A lysine, flanked by a tyrosine and a valine, stood out on a short strand of the target, a chemokine interleukin-8-like domain-containing protein from Oryzias latipes.

Target sequence: MFKNRDFLLLSVTFFLILLCKRHWNCCKTATRIDLSAEVTGNTYKVQHTKHKCVNAIKFKTRDGQTLCAHPDEQWVKNCRFH

Starting nanobody (VHH): DVQLVESGGGLVQPGGSLRLSCAASGFTSNDDTLGWFRQAPGKEREFIGAIFSSDDSEFYAVSEWGRFTISRDNSKNTLYLQMNSLRPEDTAVYYCAATDYDDTDSAADYDYWGQGTLVTVSS

Predicted starting complex, target first:
């Protein structure tokens, strides 16, 4: 038996997936504070200056957040280049 | 038809430099991710990095200490891998790959692959 709820749920899920793919949250500020202890994972992202977005290195943190770090800091270079 | 064609591989001495190219065509979206992987003999395919077509941001594996840089020529839809200070352990087949996912270093998430170009670092 078809239910409109099943179709709506599938549509909402597809829409949410598309929104997540399209919505790129950028770093609008970058910290110089040494947060290397919070950095996890094996990858990092380089964000270039564009509109509101600043030049930043993006790391994942232990709690699943994104850390916006200033590229010039030595601790940031140490996290990028083991 | 999506097509990825790598070029620029060859024999290079330790300490040398090499620039790989990947000609990309057939994409119908401007939010694709283009990336580089490599596979050394006896090892699993290893993520190097990628660039996002939408904002040109770059995404790298931490294990690369600044010797490799990814760039893109938007006018030619060509992806580059600049490799400097090459070492014998960089000997591998280098692959260009494409996906519509963000922030993935998993080969399983990449839908399109080039044929590979061999880089040999040896004296």
């Amino acid at each position: 038996m078809f239910k409109n709820r099943d179709f709506l749920l599938l549509s909402v899920t597809f829409f949410l997936i598309l929104l997540c793919k399209r919505h790129w949250n950028c770093c609008k500020t970058a910290t110089r504070i040494d947060l290397s202890a919070e950095v996890t994972g094996n990858t990092y992202k380089v964000q270039h200056t564009k509109h509101k977005c600043v030049n930043a290195i993006k790391f994942k943190t232990r709690d699943g957040q994104t850390l916006c770090a200033h590229p010039d800091e030595q601790w940031v270079k140490n996290c990028r280049f083991h | 038809d999506v097509q990825l064609v790598e070029s620029g591989g060859g024999l290079v001495q330790p300490g040398g430099s090499l620039r790989l190219s990947c000609a990309a065509s057939g994409f119908t979206s401007n939010d694709d991710t283009l990336g580089w992987f490599r596979q050394a003999p006896g090892k699993e395919r290893e993520f190097i990095g990628a660039i996002f077509s939408s904002d040109d941001s770059e995404f790298y594996a931490v294990s690369e200490w600044g010797r490799f840089t990814i760039s893109r020529d938007n006018s030619k839809n060509t992806l580059y891998l600049q490799m400097n200070s090459l070492r014998p352990e960089d000997t591998a087949v280098y692959y260009c790959a494409a996906t519509d996912y963000d922030d993935t270093d998993s080969a399983a998430d990449y839908d399109y692959w080039g044929q590979g170009t061999l880089v040999t670092v040896s004296s």

Every structure and outcome here reflects a computational prediction of the interface, with nothing measured at the bench. Residues are numbered sequentially along each chain, not by an antibody scheme.

## Design 1: D56G

The starting nanobody, the first working design, had no reliable pose, so its CDR2 residue Asp56 had no assignable contacts. Replacing it with glycine was computed to be neutral. Gly56 only grazed the target's His48 and was not kept.

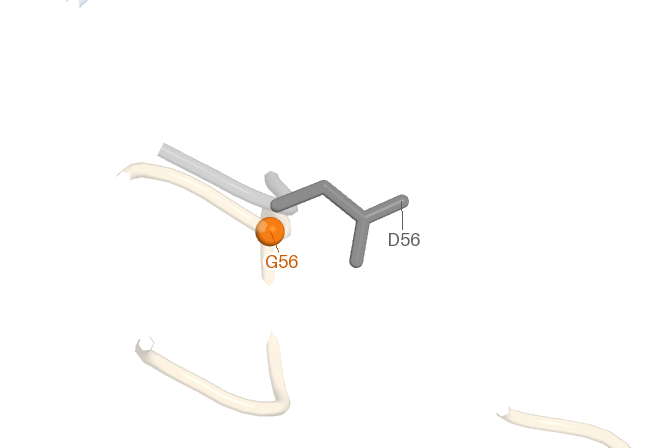
D56G, with the old side chain gray and the new residue orange; target residues, blue in other close-ups, are too distant to appear. In every panel, a dashed line is a polar contact in that particular model; the description keeps to bonds found in a majority of the models.

## Design 2: S57D

Neighboring Ser57, likewise without defined contacts, became aspartate. This replacement was computed to be strongly favorable and entered the working design. Asp57 rested against the target's Lys45 and Gln47, hydrogen-bonded to the His48 backbone and formed a salt bridge with Lys50. A short, negatively charged side chain probably suited this lysine-rich patch.

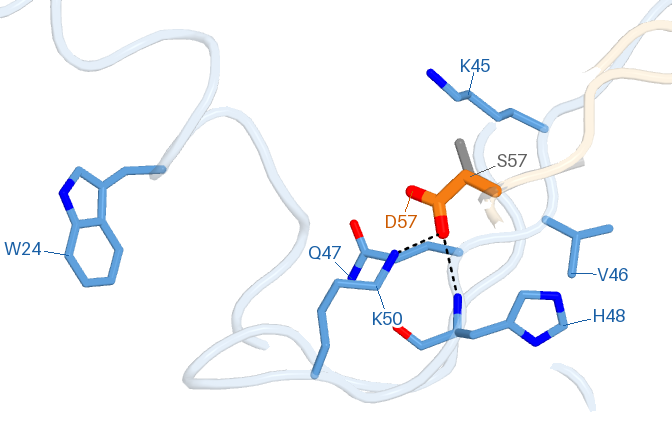
S57D beside target residues Lys45, Gln47, His48 and Lys50.

## Design 3: D57Y

Tyrosine displaced Asp57, the partner of the target's Lys50. The result was computed to be very unfavorable, so aspartate stayed. No dependable pose emerged, perhaps because a bulky neutral ring could not supply the charge pairing.

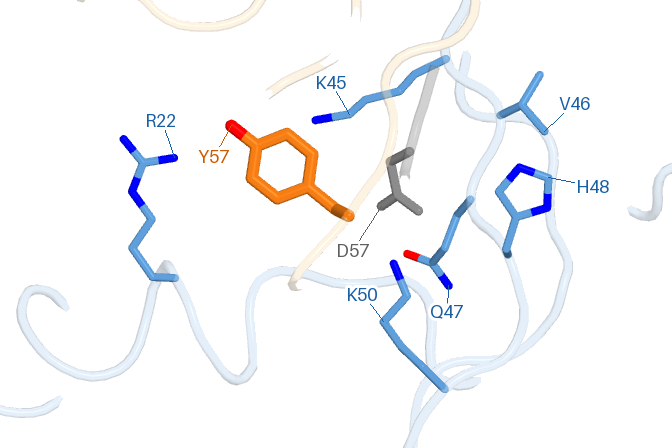
D57Y laid onto the earlier design's pose, near target Lys45, Gln47 and Lys50.

## Design 4: E58L

Glu58 in CDR2, which paired backbones with the target's Val46 and both touched and hydrogen-bonded to His48, became leucine. Computed to be highly unfavorable, the replacement was dropped. Leu58 kept the backbone bond and leaned on Val46, but left His48, while the binder's Phe52 left target Arg22. Leucine's inability to form side-chain hydrogen bonds was a likely cause.

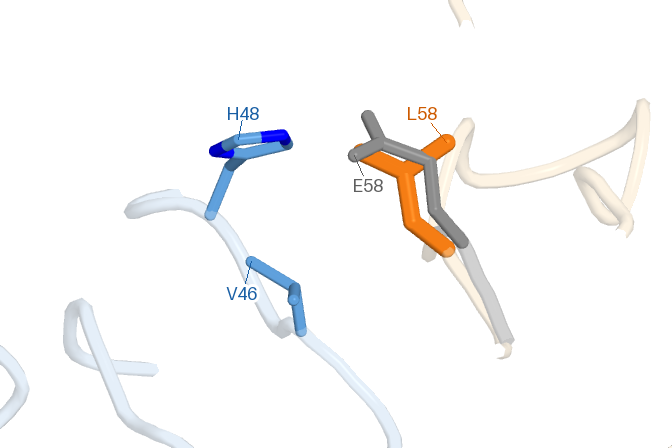
E58L with the target's Val46 and His48.

## Design 5: F52H

Histidine replaced CDR2's Phe52, which lay against the target's Arg22. The computed effect was negligible, and phenylalanine remained. His52 had no consistent partner, suggesting that the Arg22 contact contributed little.

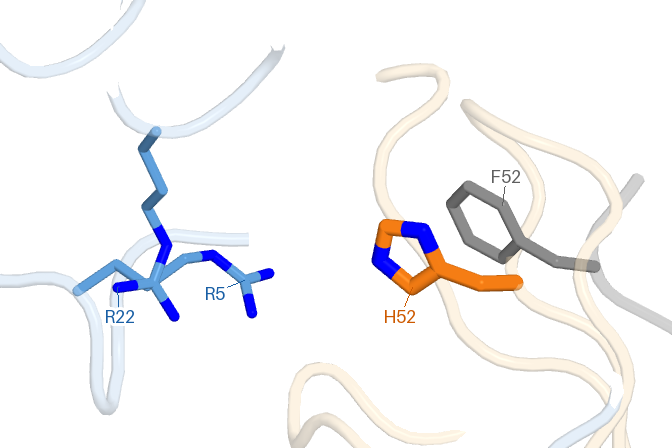
F52H near target Arg5 and Arg22.

## Design 6: D55T

Asp55 in CDR2 merely brushed the target's Lys50. Threonine there was computed to be strongly unfavorable and was set aside. Thr55 made a backbone hydrogen bond to Lys50, but the binder's Asp57 lost its salt bridge to that lysine. Its Phe52 and Glu58 also stopped resting on target Arg22 and His48, respectively. Removing a charge or adding a branched side chain may have shifted the loop.

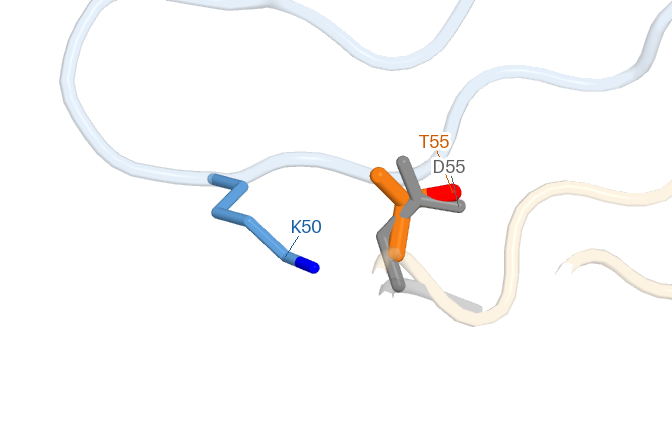
D55T next to the target's Lys50.

## Design 7: D57R

Arginine reversed the charge of Asp57, which sat among the target's Lys45, Gln47, His48 and Lys50. This design was computed to be far less favorable and was discarded. It could not be placed reliably on the target, plausibly because the lysines repelled the arginine.

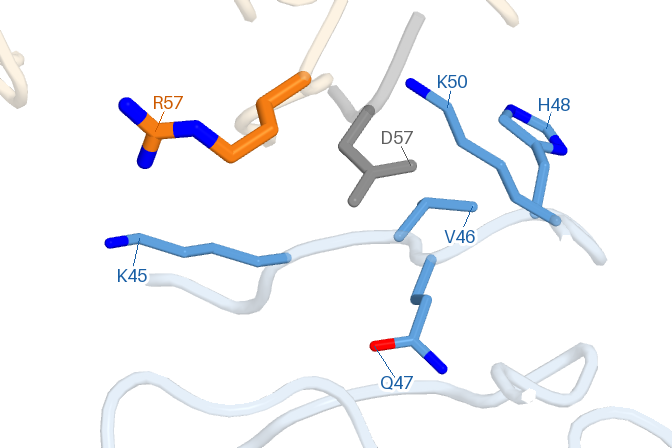
D57R with target Lys45, Gln47, His48 and Lys50.

## Design 8: D57Q

Asp57, with its bonds to the target's Lys50 and His48 backbone, next became glutamine. The neutral amide was computed to be very unfavorable, leaving the working design unchanged. Gln57 touched target Lys45 and hydrogen-bonded to Lys58 and the Val46 backbone. The binder's Asp103 gained a salt bridge to target Lys60, while its Glu58 and Phe59 lost packing against His48 and Thr43. Hydrogen bonds apparently could not substitute for charge at position 57.

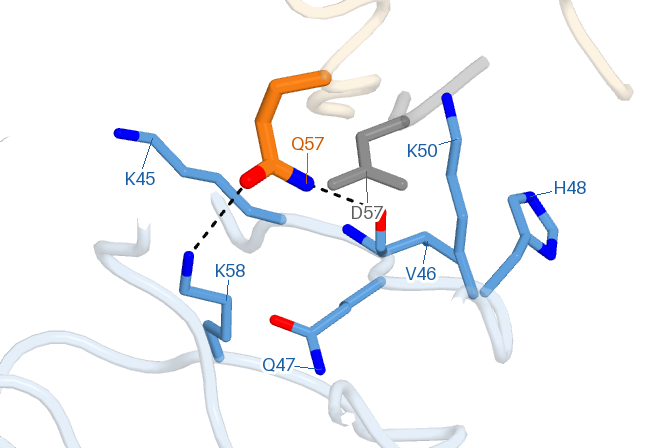
D57Q among target Lys45, Val46, Lys50 and Lys58.

## Design 9: D102W

In CDR3, Asp102 formed a salt bridge with the target's Arg22. Its replacement by tryptophan was computed to be unfavorable and was not adopted. Trp102 only skimmed target Lys45, and the binder's Phe52 also lost Arg22. Trading an acid for a large ring probably suited these basic surroundings poorly.

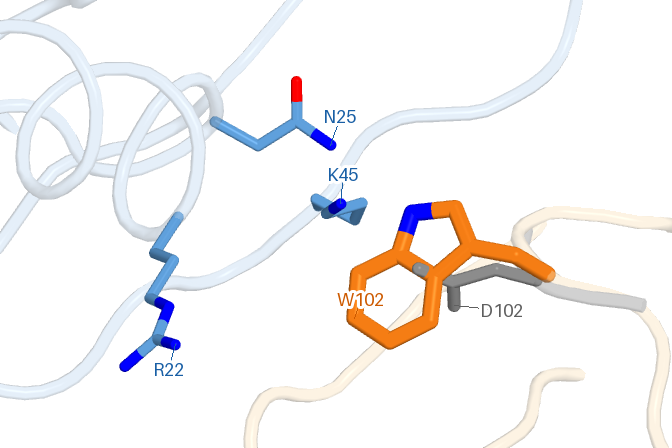
D102W near target Arg22, Asn25 and Lys45.

## Design 10: D103R

Arginine replaced CDR3's Asp103, which lay against the target's Lys45 in a salt bridge. The reversal was computed to be highly unfavorable, and Asp103 was retained. The variant had no trustworthy pose, consistent with an attraction turned into repulsion.

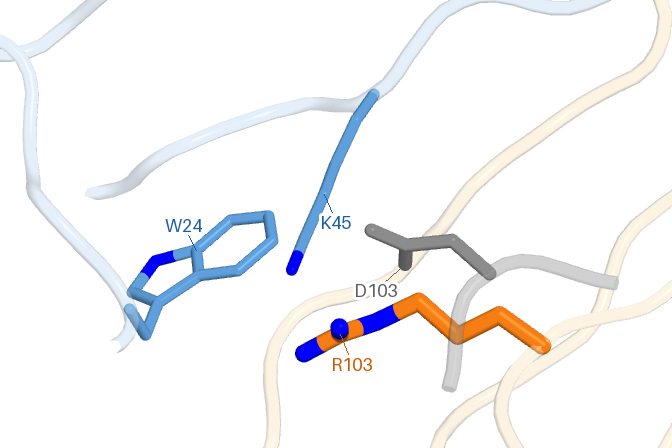
D103R beside target Trp24 and Lys45.

## Design 11: E58Q

Glu58, bonded to the target's Val46 and His48, became glutamine, similar in shape but uncharged. This was computed to be strongly unfavorable, so glutamate stayed. Like leucine, Gln58 kept the backbone bond and settled against Val46 but lost His48. That histidine seemed to need a carboxylate, and polarity alone did not suffice.

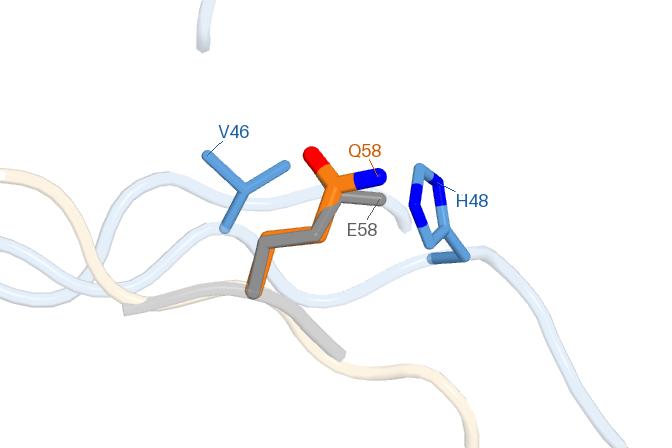
E58Q alongside target Val46 and His48.

## Design 12: D102E

Asp102, the partner of target Arg22, was lengthened by one carbon to glutamate. Computed to be favorable, the replacement joined S57D in the working design. Glu102 gave up Arg22 and only grazed the target's Met1, but the binder's Asp100 gained salt bridges with target Lys3 and Arg5, also resting against the latter. The benefit may have come from repositioning CDR3 while preserving its charge.

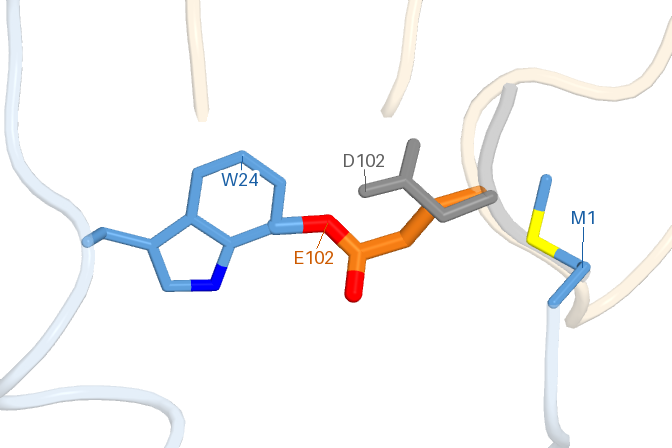
D102E, with the old binder laid onto the new pose, near target Met1 and Trp24.

## Design 13: T33N

Thr33 in CDR1 had no lasting contact with the target. Asparagine in its place was computed to be favorable and was carried forward. Asn33 had no regular partner either. The binder's Asp57 exchanged its bonds to target His48 and Lys50 for a salt bridge with Lys58, and its Asp100 lost target Lys3. These shifts did not clearly explain the gain.

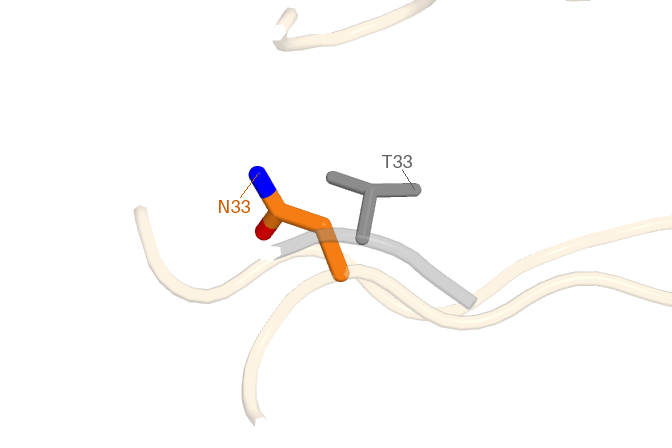
T33N, with no target residue near enough to draw.

## Design 14: S54G

Glycine replaced Ser54, a CDR2 residue without a persistent target contact. The design was computed to be about as favorable as before, and serine stayed. Gly54 found no stable partner either, so the hydroxyl probably mattered little.

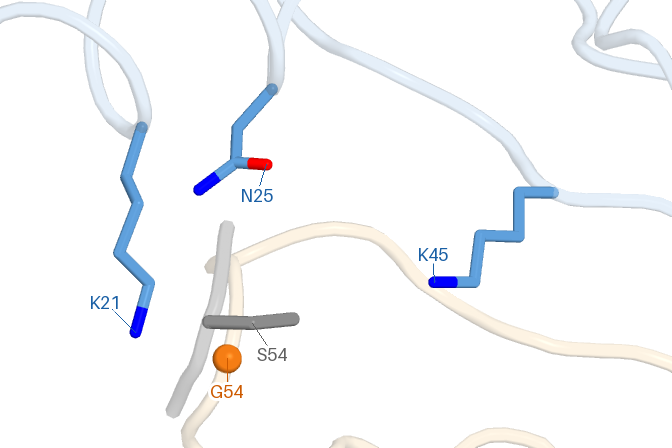
S54G with target Lys21, Asn25 and Lys45.

## Design 15: F59L

Phe59 in CDR2, lying across the target's Thr43 and Lys45, became leucine. The exchange was computed to be neutral and was not kept. Leu59 covered the same residues, although the binder's Val62 slipped off target Tyr44. A nonpolar side chain seemed sufficient, with or without a ring.

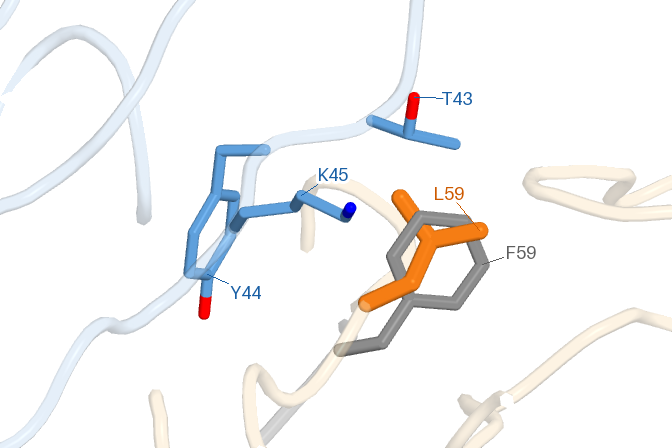
F59L beside target Thr43, Tyr44 and Lys45.

## Design 16: D57Y

Tyrosine was tried again at Asp57, which now lay along the target's Lys45, Val46 and Gln47 and paired with Lys58. It was again computed to be very unfavorable, and aspartate remained. Tyr57 touched Lys45, Gln47 and Lys58 and hydrogen-bonded to Gln47, while the binder's Glu58 lost its packing against target His48. The new contacts apparently could not repay the missing salt bridge.

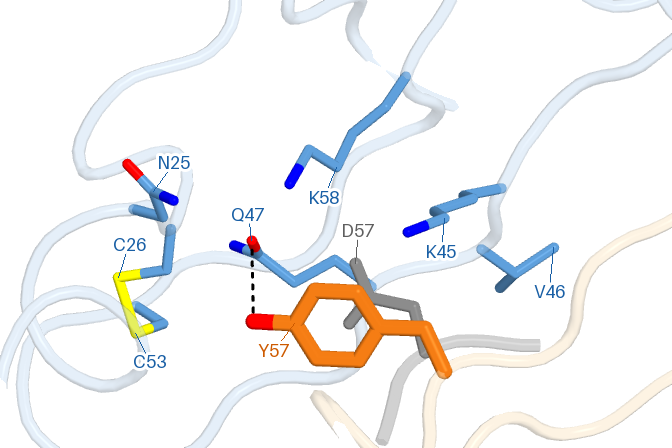
D57Y among target Lys45, Val46, Gln47 and Lys58.

## Design 17: E58Y

Glu58, still bonded to the target's Val46 and His48, became tyrosine. This replacement was computed to be unfavorable and was left out. Tyr58 preserved the backbone bond and lay against His48 without hydrogen-bonding to it. That remaining contact may explain why the penalty was milder than with leucine or glutamine, though the working design had since changed.

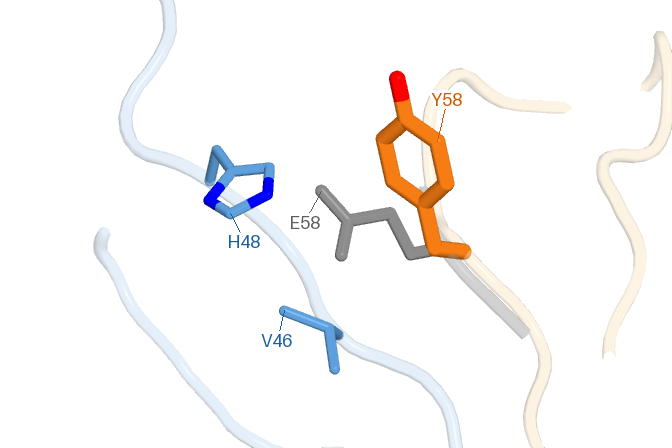
E58Y with target Val46 and His48.

## The resulting nanobody

Design 13, carrying T33N, S57D and D102E, ranked best overall. It was computed to be far more favorable than the start, with a confidently predicted interface.

Its sequence: DVQLVESGGGLVQPGGSLRLSCAASGFTSNDDNLGWFRQAPGKEREFIGAIFSSDDDEFYAVSEWGRFTISRDNSKNTLYLQMNSLRPEDTAVYYCAATDYEDTDSAADYDYWGQGTLVTVSS

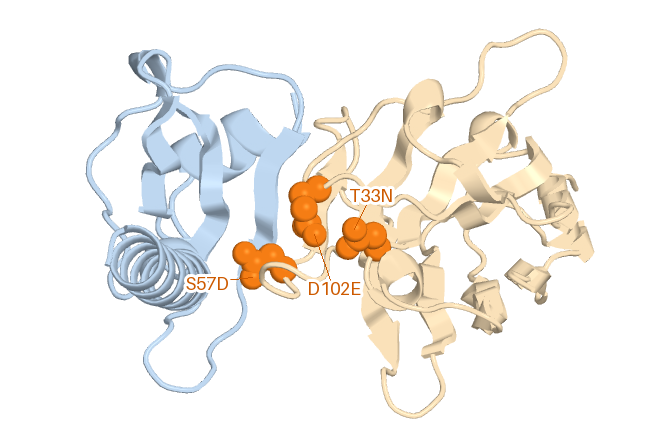
The whole final complex, with the target pale blue, the binder pale orange and side chains that differ from the start as orange spheres.

## What this target wants

The predictions favored an acidic CDR2 laid along the target's strand. In the best design, the binder's Asp55, Asp56 and Asp57 paired with target Lys45, Lys50 and Lys58, respectively, and CDR3's Asp103 also engaged Lys45. Backbone hydrogen bonds joined binder Glu58, Tyr60 and Val62 to target Val46, Tyr44 and Asn42, and binder Ser63 to target Arg80 and His82. Those framework residues were never varied.

On the binder, the predictions preferred aspartate at 55, 57 and 103, glutamate at 58 facing the target's His48, and a nonpolar side chain such as phenylalanine or leucine at 59. Glu102 and Asn33 were favored too, probably indirectly. The replacements at 52 and 54 made little difference, as did the one at 56, tested only before a reliable pose existed. The predictions argued against neutralizing or reversing the acids at 55, 57, 58, 102 and 103, even when the replacement had a similar shape or offered new contacts.